# Mutating a minibinder against the molybdopterin synthase sulfur carrier subunit

The binder covered a patch of exposed strands on the molybdopterin synthase sulfur carrier subunit from Alphaproteobacteria, along with neighbouring loops, the edge of a helix and the C-terminal tail. This surface mixed aromatic and small nonpolar side chains with charged ones.

Target sequence: MRIRYFARIREQVGIAQEDVALPQNLSTIGDFVDWLEARGDNFARALADRNAVRVAVDQLHREHDEALDPKALEIALFPPMTGG

Starting binder, 93 residues: MNQLLKEMNKFIDEFIKKVKKLVVKDEKDYKKAKKKMKEAAKKGLKKGSYKALKGQLEFILLYELGLSGKEQKKVSKAFKDLMKKIKKVMKRQ

Predicted complex (target, then binder):
Amino acid sequence: MRIRYFARIREQVGIAQEDVALPQNLSTIGDFVDWLEARGDNFARALADRNAVRVAVDQLHREHDEALDPKALEIALFPPMTGG
Amino acid sequence: MNQLLKEMNKFIDEFIKKVKKLVVKDEKDYKKAKKKMKEAAKKGLKKGSYKALKGQLEFILLYELGLSGKEQKKVSKAFKDLMKKIKKVMKRQ
């Protein structure tokens, strides 16, 4: 499964994308963000403010309380357009 | 629906013209972004969810144009103005 990082989040994480194997215990998109945040200091800094982290699963924007599709191929993290 | 969609498509066209003045990207990327934004707008009108459409349009712009954090800030005002226009169209549905 591929993770992609955009804009400020990409700059703070330090990579544009990576291929990973997800833990089997991730139920929601918020759980996935928690797992990412725990991976290291650059992830913790990039993802600290949950209101500033948006997620798209297979190019469709999703809310953090939505279930994570276990067959997802790509998950993208991006910041909101401020003021939008 | 046909008239409301024509208005949204016009607003998206105008928005992309503004973005071209604010950042420099390949023409093929602007074309893809515009096409995907129009497709998302059609689905958004059908579903009636402003919040879902806004998030989807934010993603499309970042994904297709590859905006940096600074470029996103440059586009932010124009995007806010686009979303105000879209919100008005969706209220008339």

Every structure and binding change here was predicted by computation, and none was observed in an experiment. Each step mutated the template, meaning the best design so far, and was compared with it. The starting binder was the first template.

## Step 1: A52I and F79P

Once A52I and F79P were introduced, the predicted interaction weakened, so the template stayed. Binder Ile52 reached target Glu63, and binder Pro79 still touched target Met81, as the phenylalanine had. However, binder Glu58 lost its hydrogen bond to that methionine's backbone and its packing on target Pro80. Proline cannot donate a backbone hydrogen bond and may have disturbed the binder's fourth helix.

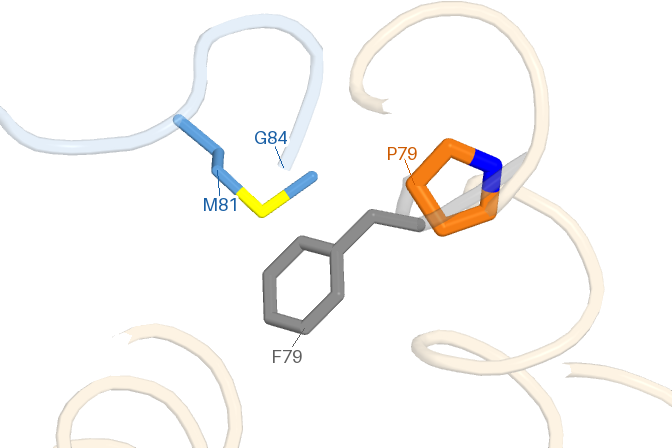
F79P near target Met81 and Gly84, with the old side chain gray, the new one orange and target residues blue. These views use one predicted model apiece and draw its polar contacts as dashes; some don't hold up in repeat predictions, and the text doesn't count them.

## Step 2: G55F, L61I and Y63W

Carrying G55F, L61I and Y63W, the binder was expected to attach less firmly, and all three were dropped. Binder Phe55 added packing on target Arg54 and His61, while binder Ile61 stayed on target Met81. Binder Trp63 extended to target Glu74 but lacked the tyrosine's hydrogen bonds to target Arg4 and Gln59. Extra packing may not have repaid the loss of that hydroxyl.

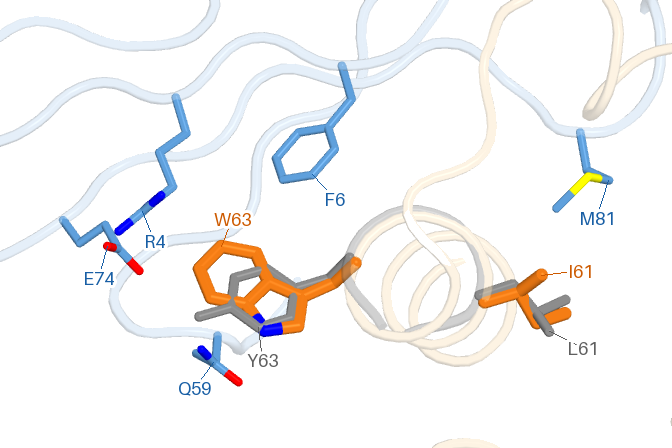
Y63W and L61I with target Arg4, Phe6, Gln59, Glu74 and Met81.

## Step 3: F59W and L67F

Following F59W and L67F, the modelled complex was far less stable, and the template stood. Binder Phe59 had rested against target Ala56, Gln59, Ala76 and Phe78. Tryptophan kept those contacts, reached target Phe6 and hydrogen-bonded to target Gln59, which lost its bond to binder Tyr63. Binder Phe67 settled on target Met81. Crowding was possible, but the contacts did not explain so large a drop.

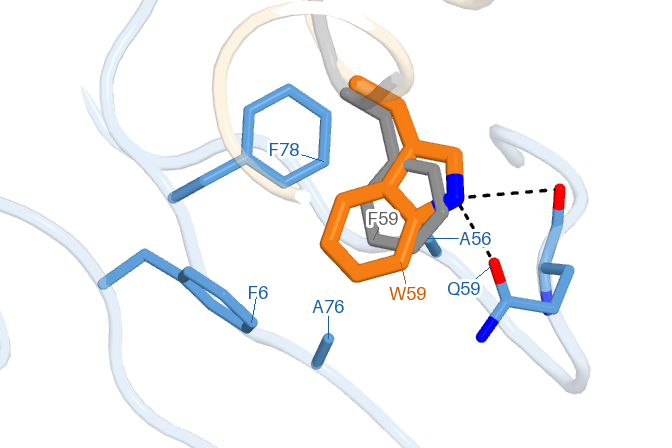
F59W among target Phe6, Ala56, Gln59, Ala76 and Phe78.

## Step 4: L62V, S68E and F79I

For the L62V, S68E and F79I variant, predicted binding was about on par with the template, which was retained. Binder Val62 kept target Phe6 but traded Phe78 for Met81, where binder Ile79 also packed. Binder Glu68 gained a backbone hydrogen bond with target Ala7 and a salt bridge to target Arg10, but sat near the like-charged target Glu11, which lost its bond to binder Gly69. Gains and losses may have cancelled.

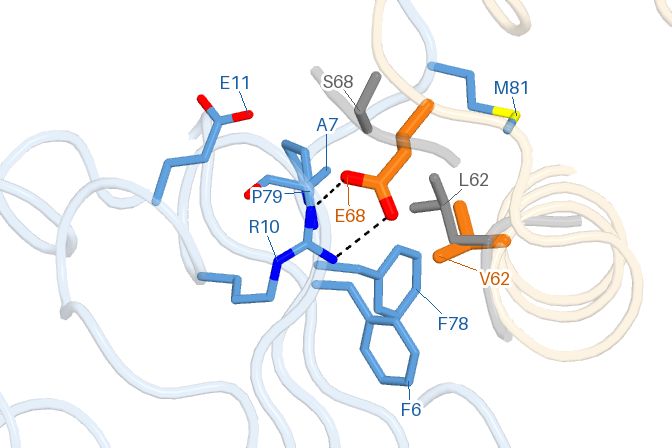
L62V and S68E with target Phe6, Ala7, Arg10, Glu11, Phe78 and Met81.

## Step 5: G55F, F59Y and Y63F

Against the template, G55F, F59Y and Y63F were predicted to make a much poorer binder, and were discarded. Binder Phe55 again lay on target Arg54 and His61. Binder Tyr59 kept the old packing but found no hydrogen-bond partner, while binder Phe63 lost the bonds to target Arg4 and Gln59. In effect, a hydroxyl left a site that used it for one that apparently could not.

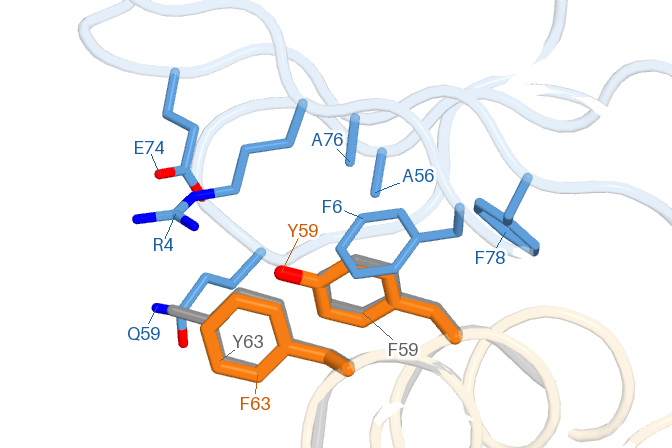
F59Y and Y63F with target Arg4, Phe6, Ala56, Gln59, Ala76 and Phe78.

## Step 6: G55E and L67M

The G55E and L67M variant was computed to lower affinity sharply and went no further. Where glycine had made little contact, binder Glu55 formed a salt bridge with target Arg54 and a hydrogen bond to target His61, but approached the negative target Glu63. Binder Met67 packed on target Met81, and binder Gln56 left target Leu60. Repulsion may have contributed, though the mutation at 67 could also have been responsible.

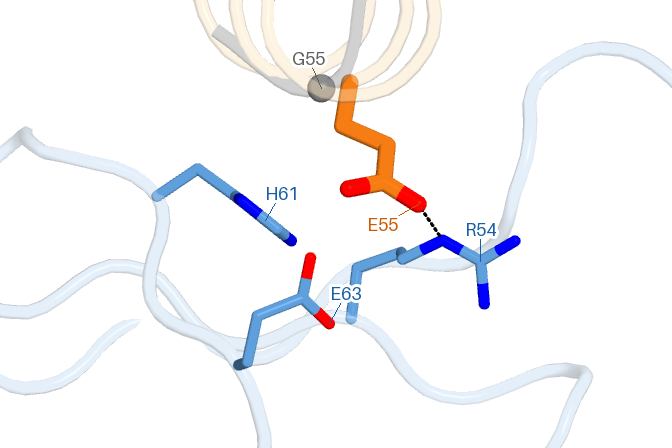
G55E beside target Arg54, His61 and Glu63.

## Step 7: S68D and Q72E

With S68D and Q72E in place, the modelled interaction weakened, leaving the template unchanged. Binder Asp68, like the serine, only grazed the target. Binder Gln72 had hydrogen-bonded to the backbone of target Pro79 and Pro80, whereas glutamate bonded to the backbone of target Thr82 instead. A glutamine amide can donate to proline carbonyls and a carboxylate cannot, which plausibly mattered.

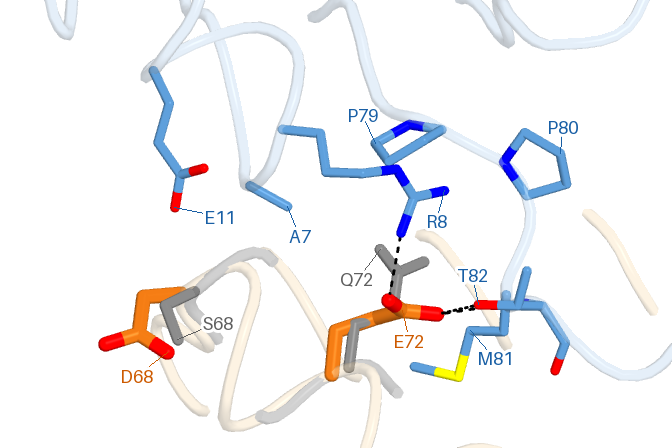
Q72E and S68D with target Ala7, Glu11, Pro79, Pro80, Met81 and Thr82.

## Step 8: G69S and M83E

Carrying G69S and M83E, the binder was predicted to attach more firmly, and this became the template. Binder Ser69 kept glycine's backbone hydrogen bond to target Glu11, added a side-chain bond to it and packed on target Arg8. Binder position 83 had no persistent contact before or after. The serine offered the more visible explanation, though it was never tested alone, and the gain came despite binder Lys51 losing its salt bridge to target Glu63.

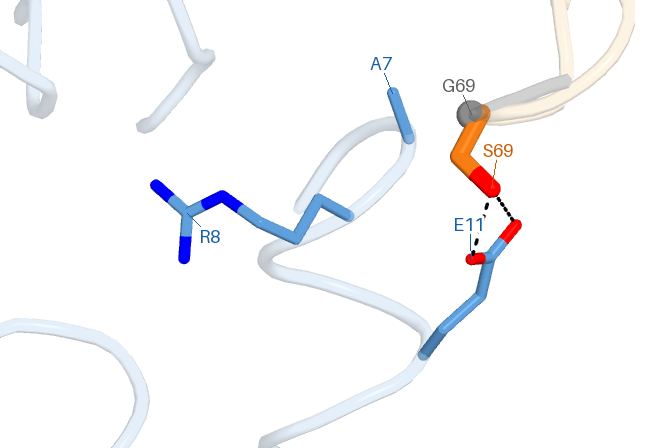
G69S beside target Ala7, Arg8 and Glu11.

## Step 9: L67I, Q72L and F79Q

After L67I, Q72L and F79Q, the complex was predicted to be much less stable, so none was kept. Binder Ile67 remained at the fringe near target Ala7. Binder Leu72 and Gln79 both touched target Met81, but leucine could not hydrogen-bond to the backbone of target Pro79 and Pro80. As in step 7, losing those bonds accompanied a decline. A polar glutamine may also have suited the methionine poorly.

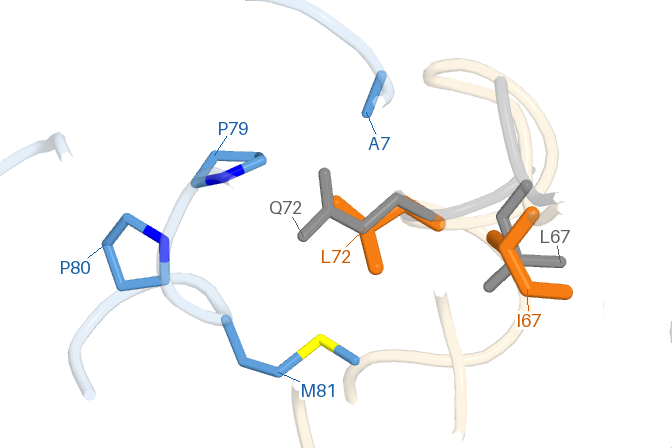
Q72L and L67I with target Ala7, Pro79, Pro80 and Met81.

## Step 10: G55R, G66D and F79M

The G55R, G66D and F79M variant was expected to bind more strongly, and it took over as template with G69S and M83E retained. Binder Arg55 packed on target Arg54 and His61 and formed a salt bridge with target Glu63, despite sharing Arg54's charge. Binder Asp66 paired with target Arg10, where glycine had made no lasting contact. Binder Met79 spanned target Met81 and Thr82. Binder Glu58 and Tyr63 also gained hydrogen bonds to target Thr82 and Glu74, respectively. Better charge pairing probably helped, but no single mutation could be credited.

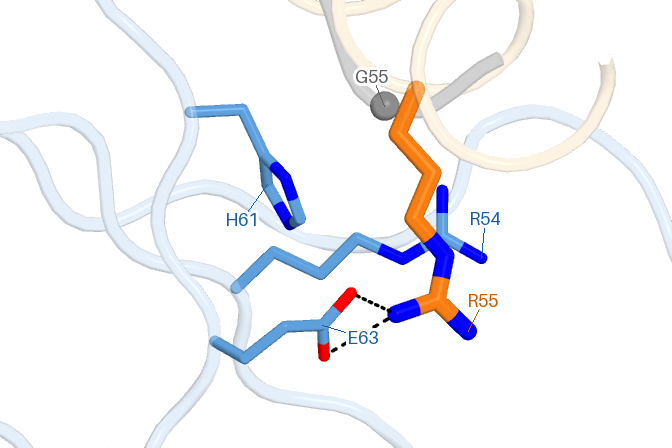
G55R beside target Arg54, His61 and Glu63.

## Step 11: K42E and S76E

K42E and S76E were predicted to leave binding essentially unchanged, and were not adopted. Binder position 42 made no regular target contact with either charge, and binder Glu76 only brushed target Met81 and Thr82, as serine had. Both apparently lay too far out to matter much.

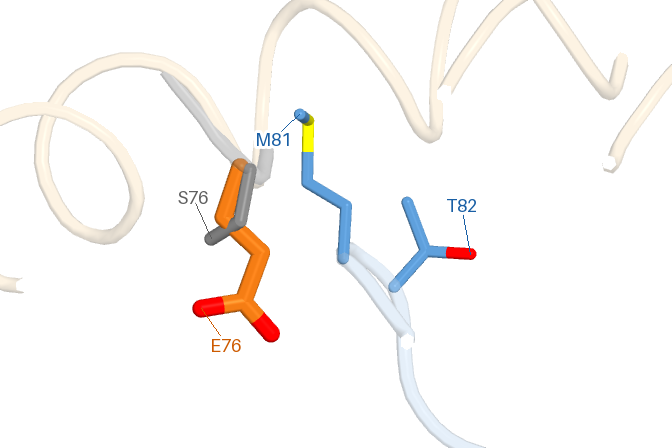
S76E near target Met81 and Thr82.

## Step 12: S49N, S68T and S76E

The S49N, S68T and S76E variant was computed to roughly preserve affinity, and the template stayed. Binder Asn49 remained clear of the target, binder Thr68 skimmed target Ala7 and Glu11, and binder Glu76 was again peripheral. None engaged the target more than the serine it replaced.

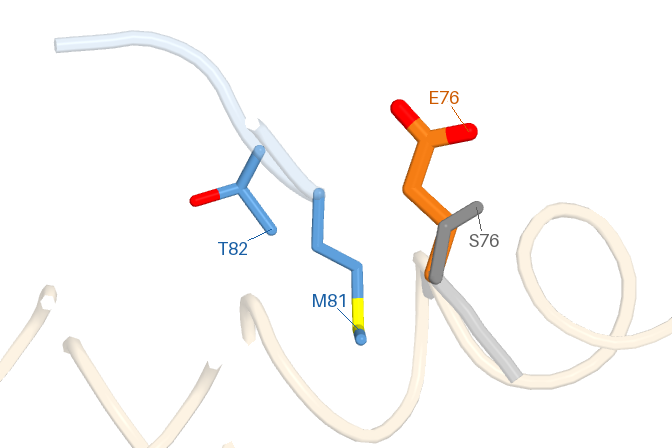
S76E alongside target Met81 and Thr82.

## Step 13: L61Y and M79V

Once L61Y and M79V were made, the predicted interaction weakened, and both were set aside. Binder Tyr61 and Val79 still packed on target Met81, but the shorter valine missed target Thr82. Binder Glu58 also lost its hydrogen bonds to both target residues. Reshaping the side chains around the target's tail may have loosened its fit.

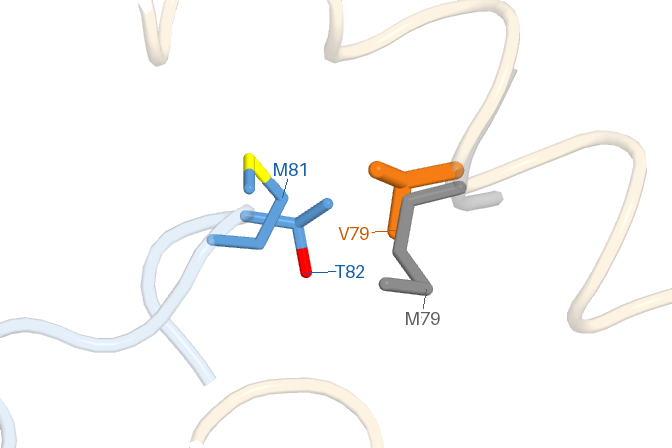
M79V beside target Met81 and Thr82.

## Step 14: R55Q, E58D and F59L

With R55Q, E58D and F59L, the binder was expected to hold less firmly, so the template remained. Binder Gln55 kept target His61 but lost the salt bridge to target Glu63. Binder Asp58, shorter than glutamate, lost a salt bridge to target Arg54 and the hydrogen bonds to target Met81 and Thr82. Binder Leu59 traded target Gln59 and Ala76 for Leu60 and His61, and binder Lys36 and Gln56 lost their bonds to target Gln59. Any of these losses could have contributed.

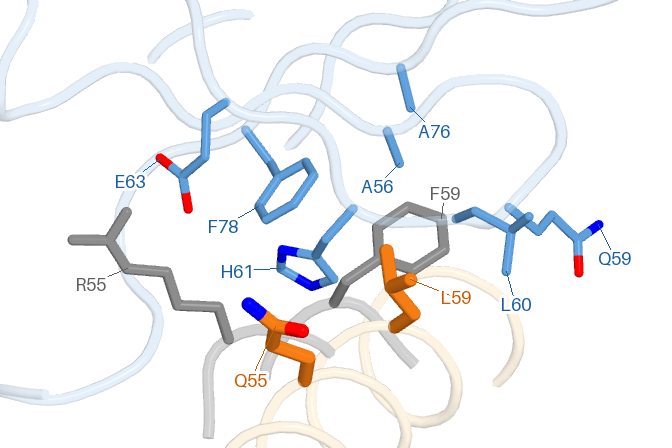
F59L and R55Q with target Ala56, Gln59, Leu60, His61, Glu63, Ala76 and Phe78.

## Step 15: Y30R, L62I and M79F

Following Y30R, L62I and M79F, the modelled complex was about equally stable, and the template was kept. Binder position 30 stayed off the interface. Binder Ile62 held target Phe6 and Phe78 and added Met81, while binder Phe79 gave up target Thr82. Binder Arg55 also lost its salt bridge. The similar result suggested that neither that bridge nor Met79 was indispensable.

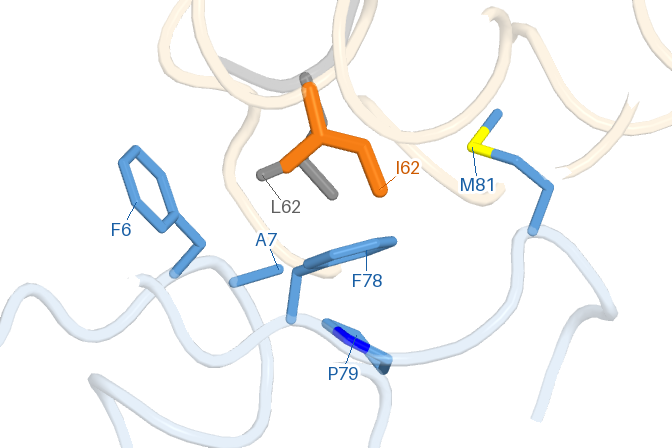
L62I among target Phe6, Ala7, Phe78, Pro79 and Met81.

## Step 16: F59H, L61E and S68F

F59H, L61E and S68F were predicted to give a far poorer binder, and were not carried forward. The variant could not be placed reliably on the target, so its contacts were unknown. It put a polar ring where binder Phe59 had met target Ala56, Ala76 and Phe78, and a charge where binder Leu61 had met target Met81. Losing that nonpolar packing was a plausible cause, though the bulky binder Phe68 could have contributed.

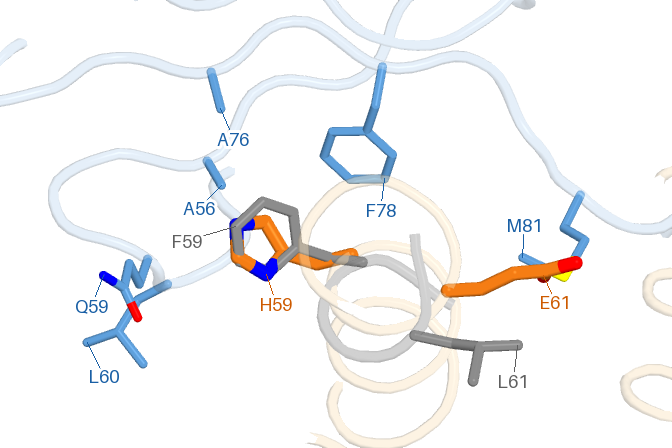
F59H and L61E laid onto the template's pose, with target Ala56, Gln59, Leu60, Ala76, Phe78 and Met81.

## The resulting design

The best design came from step 10 and carried G55R, G66D, G69S, F79M and M83E. It was predicted to bind far better than the starting binder, with a confidently modelled interface in which binder Glu83 also hydrogen-bonded to target Thr82.

Final sequence: MNQLLKEMNKFIDEFIKKVKKLVVKDEKDYKKAKKKMKEAAKKGLKKGSYKALKRQLEFILLYELDLSSKEQKKVSKAMKDLEKKIKKVMKRQ

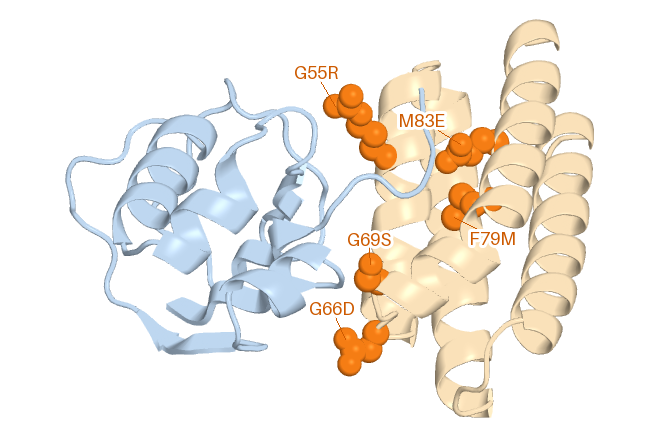
The whole final complex, with the target pale blue, the binder pale orange and side chains that differ from the start as orange spheres.

## What this target wants from a binder

Mutations always came in groups, so these preferences are inferences. At the centre, the predictions favored binder Phe59 against target Ala56, Ala76 and Phe78, and binder Tyr63 with its hydroxyl bonded to target Arg4 and Gln59. Binder position 62 accepted leucine, isoleucine or valine against target Phe6.

Along the target's tail, they favored binder Leu61 and a sizeable nonpolar residue at 79, such as methionine or phenylalanine, against target Met81. Binder Gln72 supplied an amide for the backbone of target Pro79 and Pro80, and binder Glu58 had the reach for target Arg54, Met81 and Thr82.

At the rim, the favored designs replaced glycines with side chains that complemented target charges: binder Arg55 by target Glu63, binder Asp66 by target Arg10 and binder Ser69 by target Glu11. Binder positions 30, 42, 49 and 76 appeared tolerant.

The predictions argued against phenylalanine or glutamate at binder position 55, proline in the fourth helix, and replacing binder Phe59, Leu61, Tyr63 or Gln72. Every variant that changed binder Leu67 also fared much worse, although its slight contact did not explain why. Extra contacts alone were a poor guide, especially when they came at the expense of existing hydrogen bonds.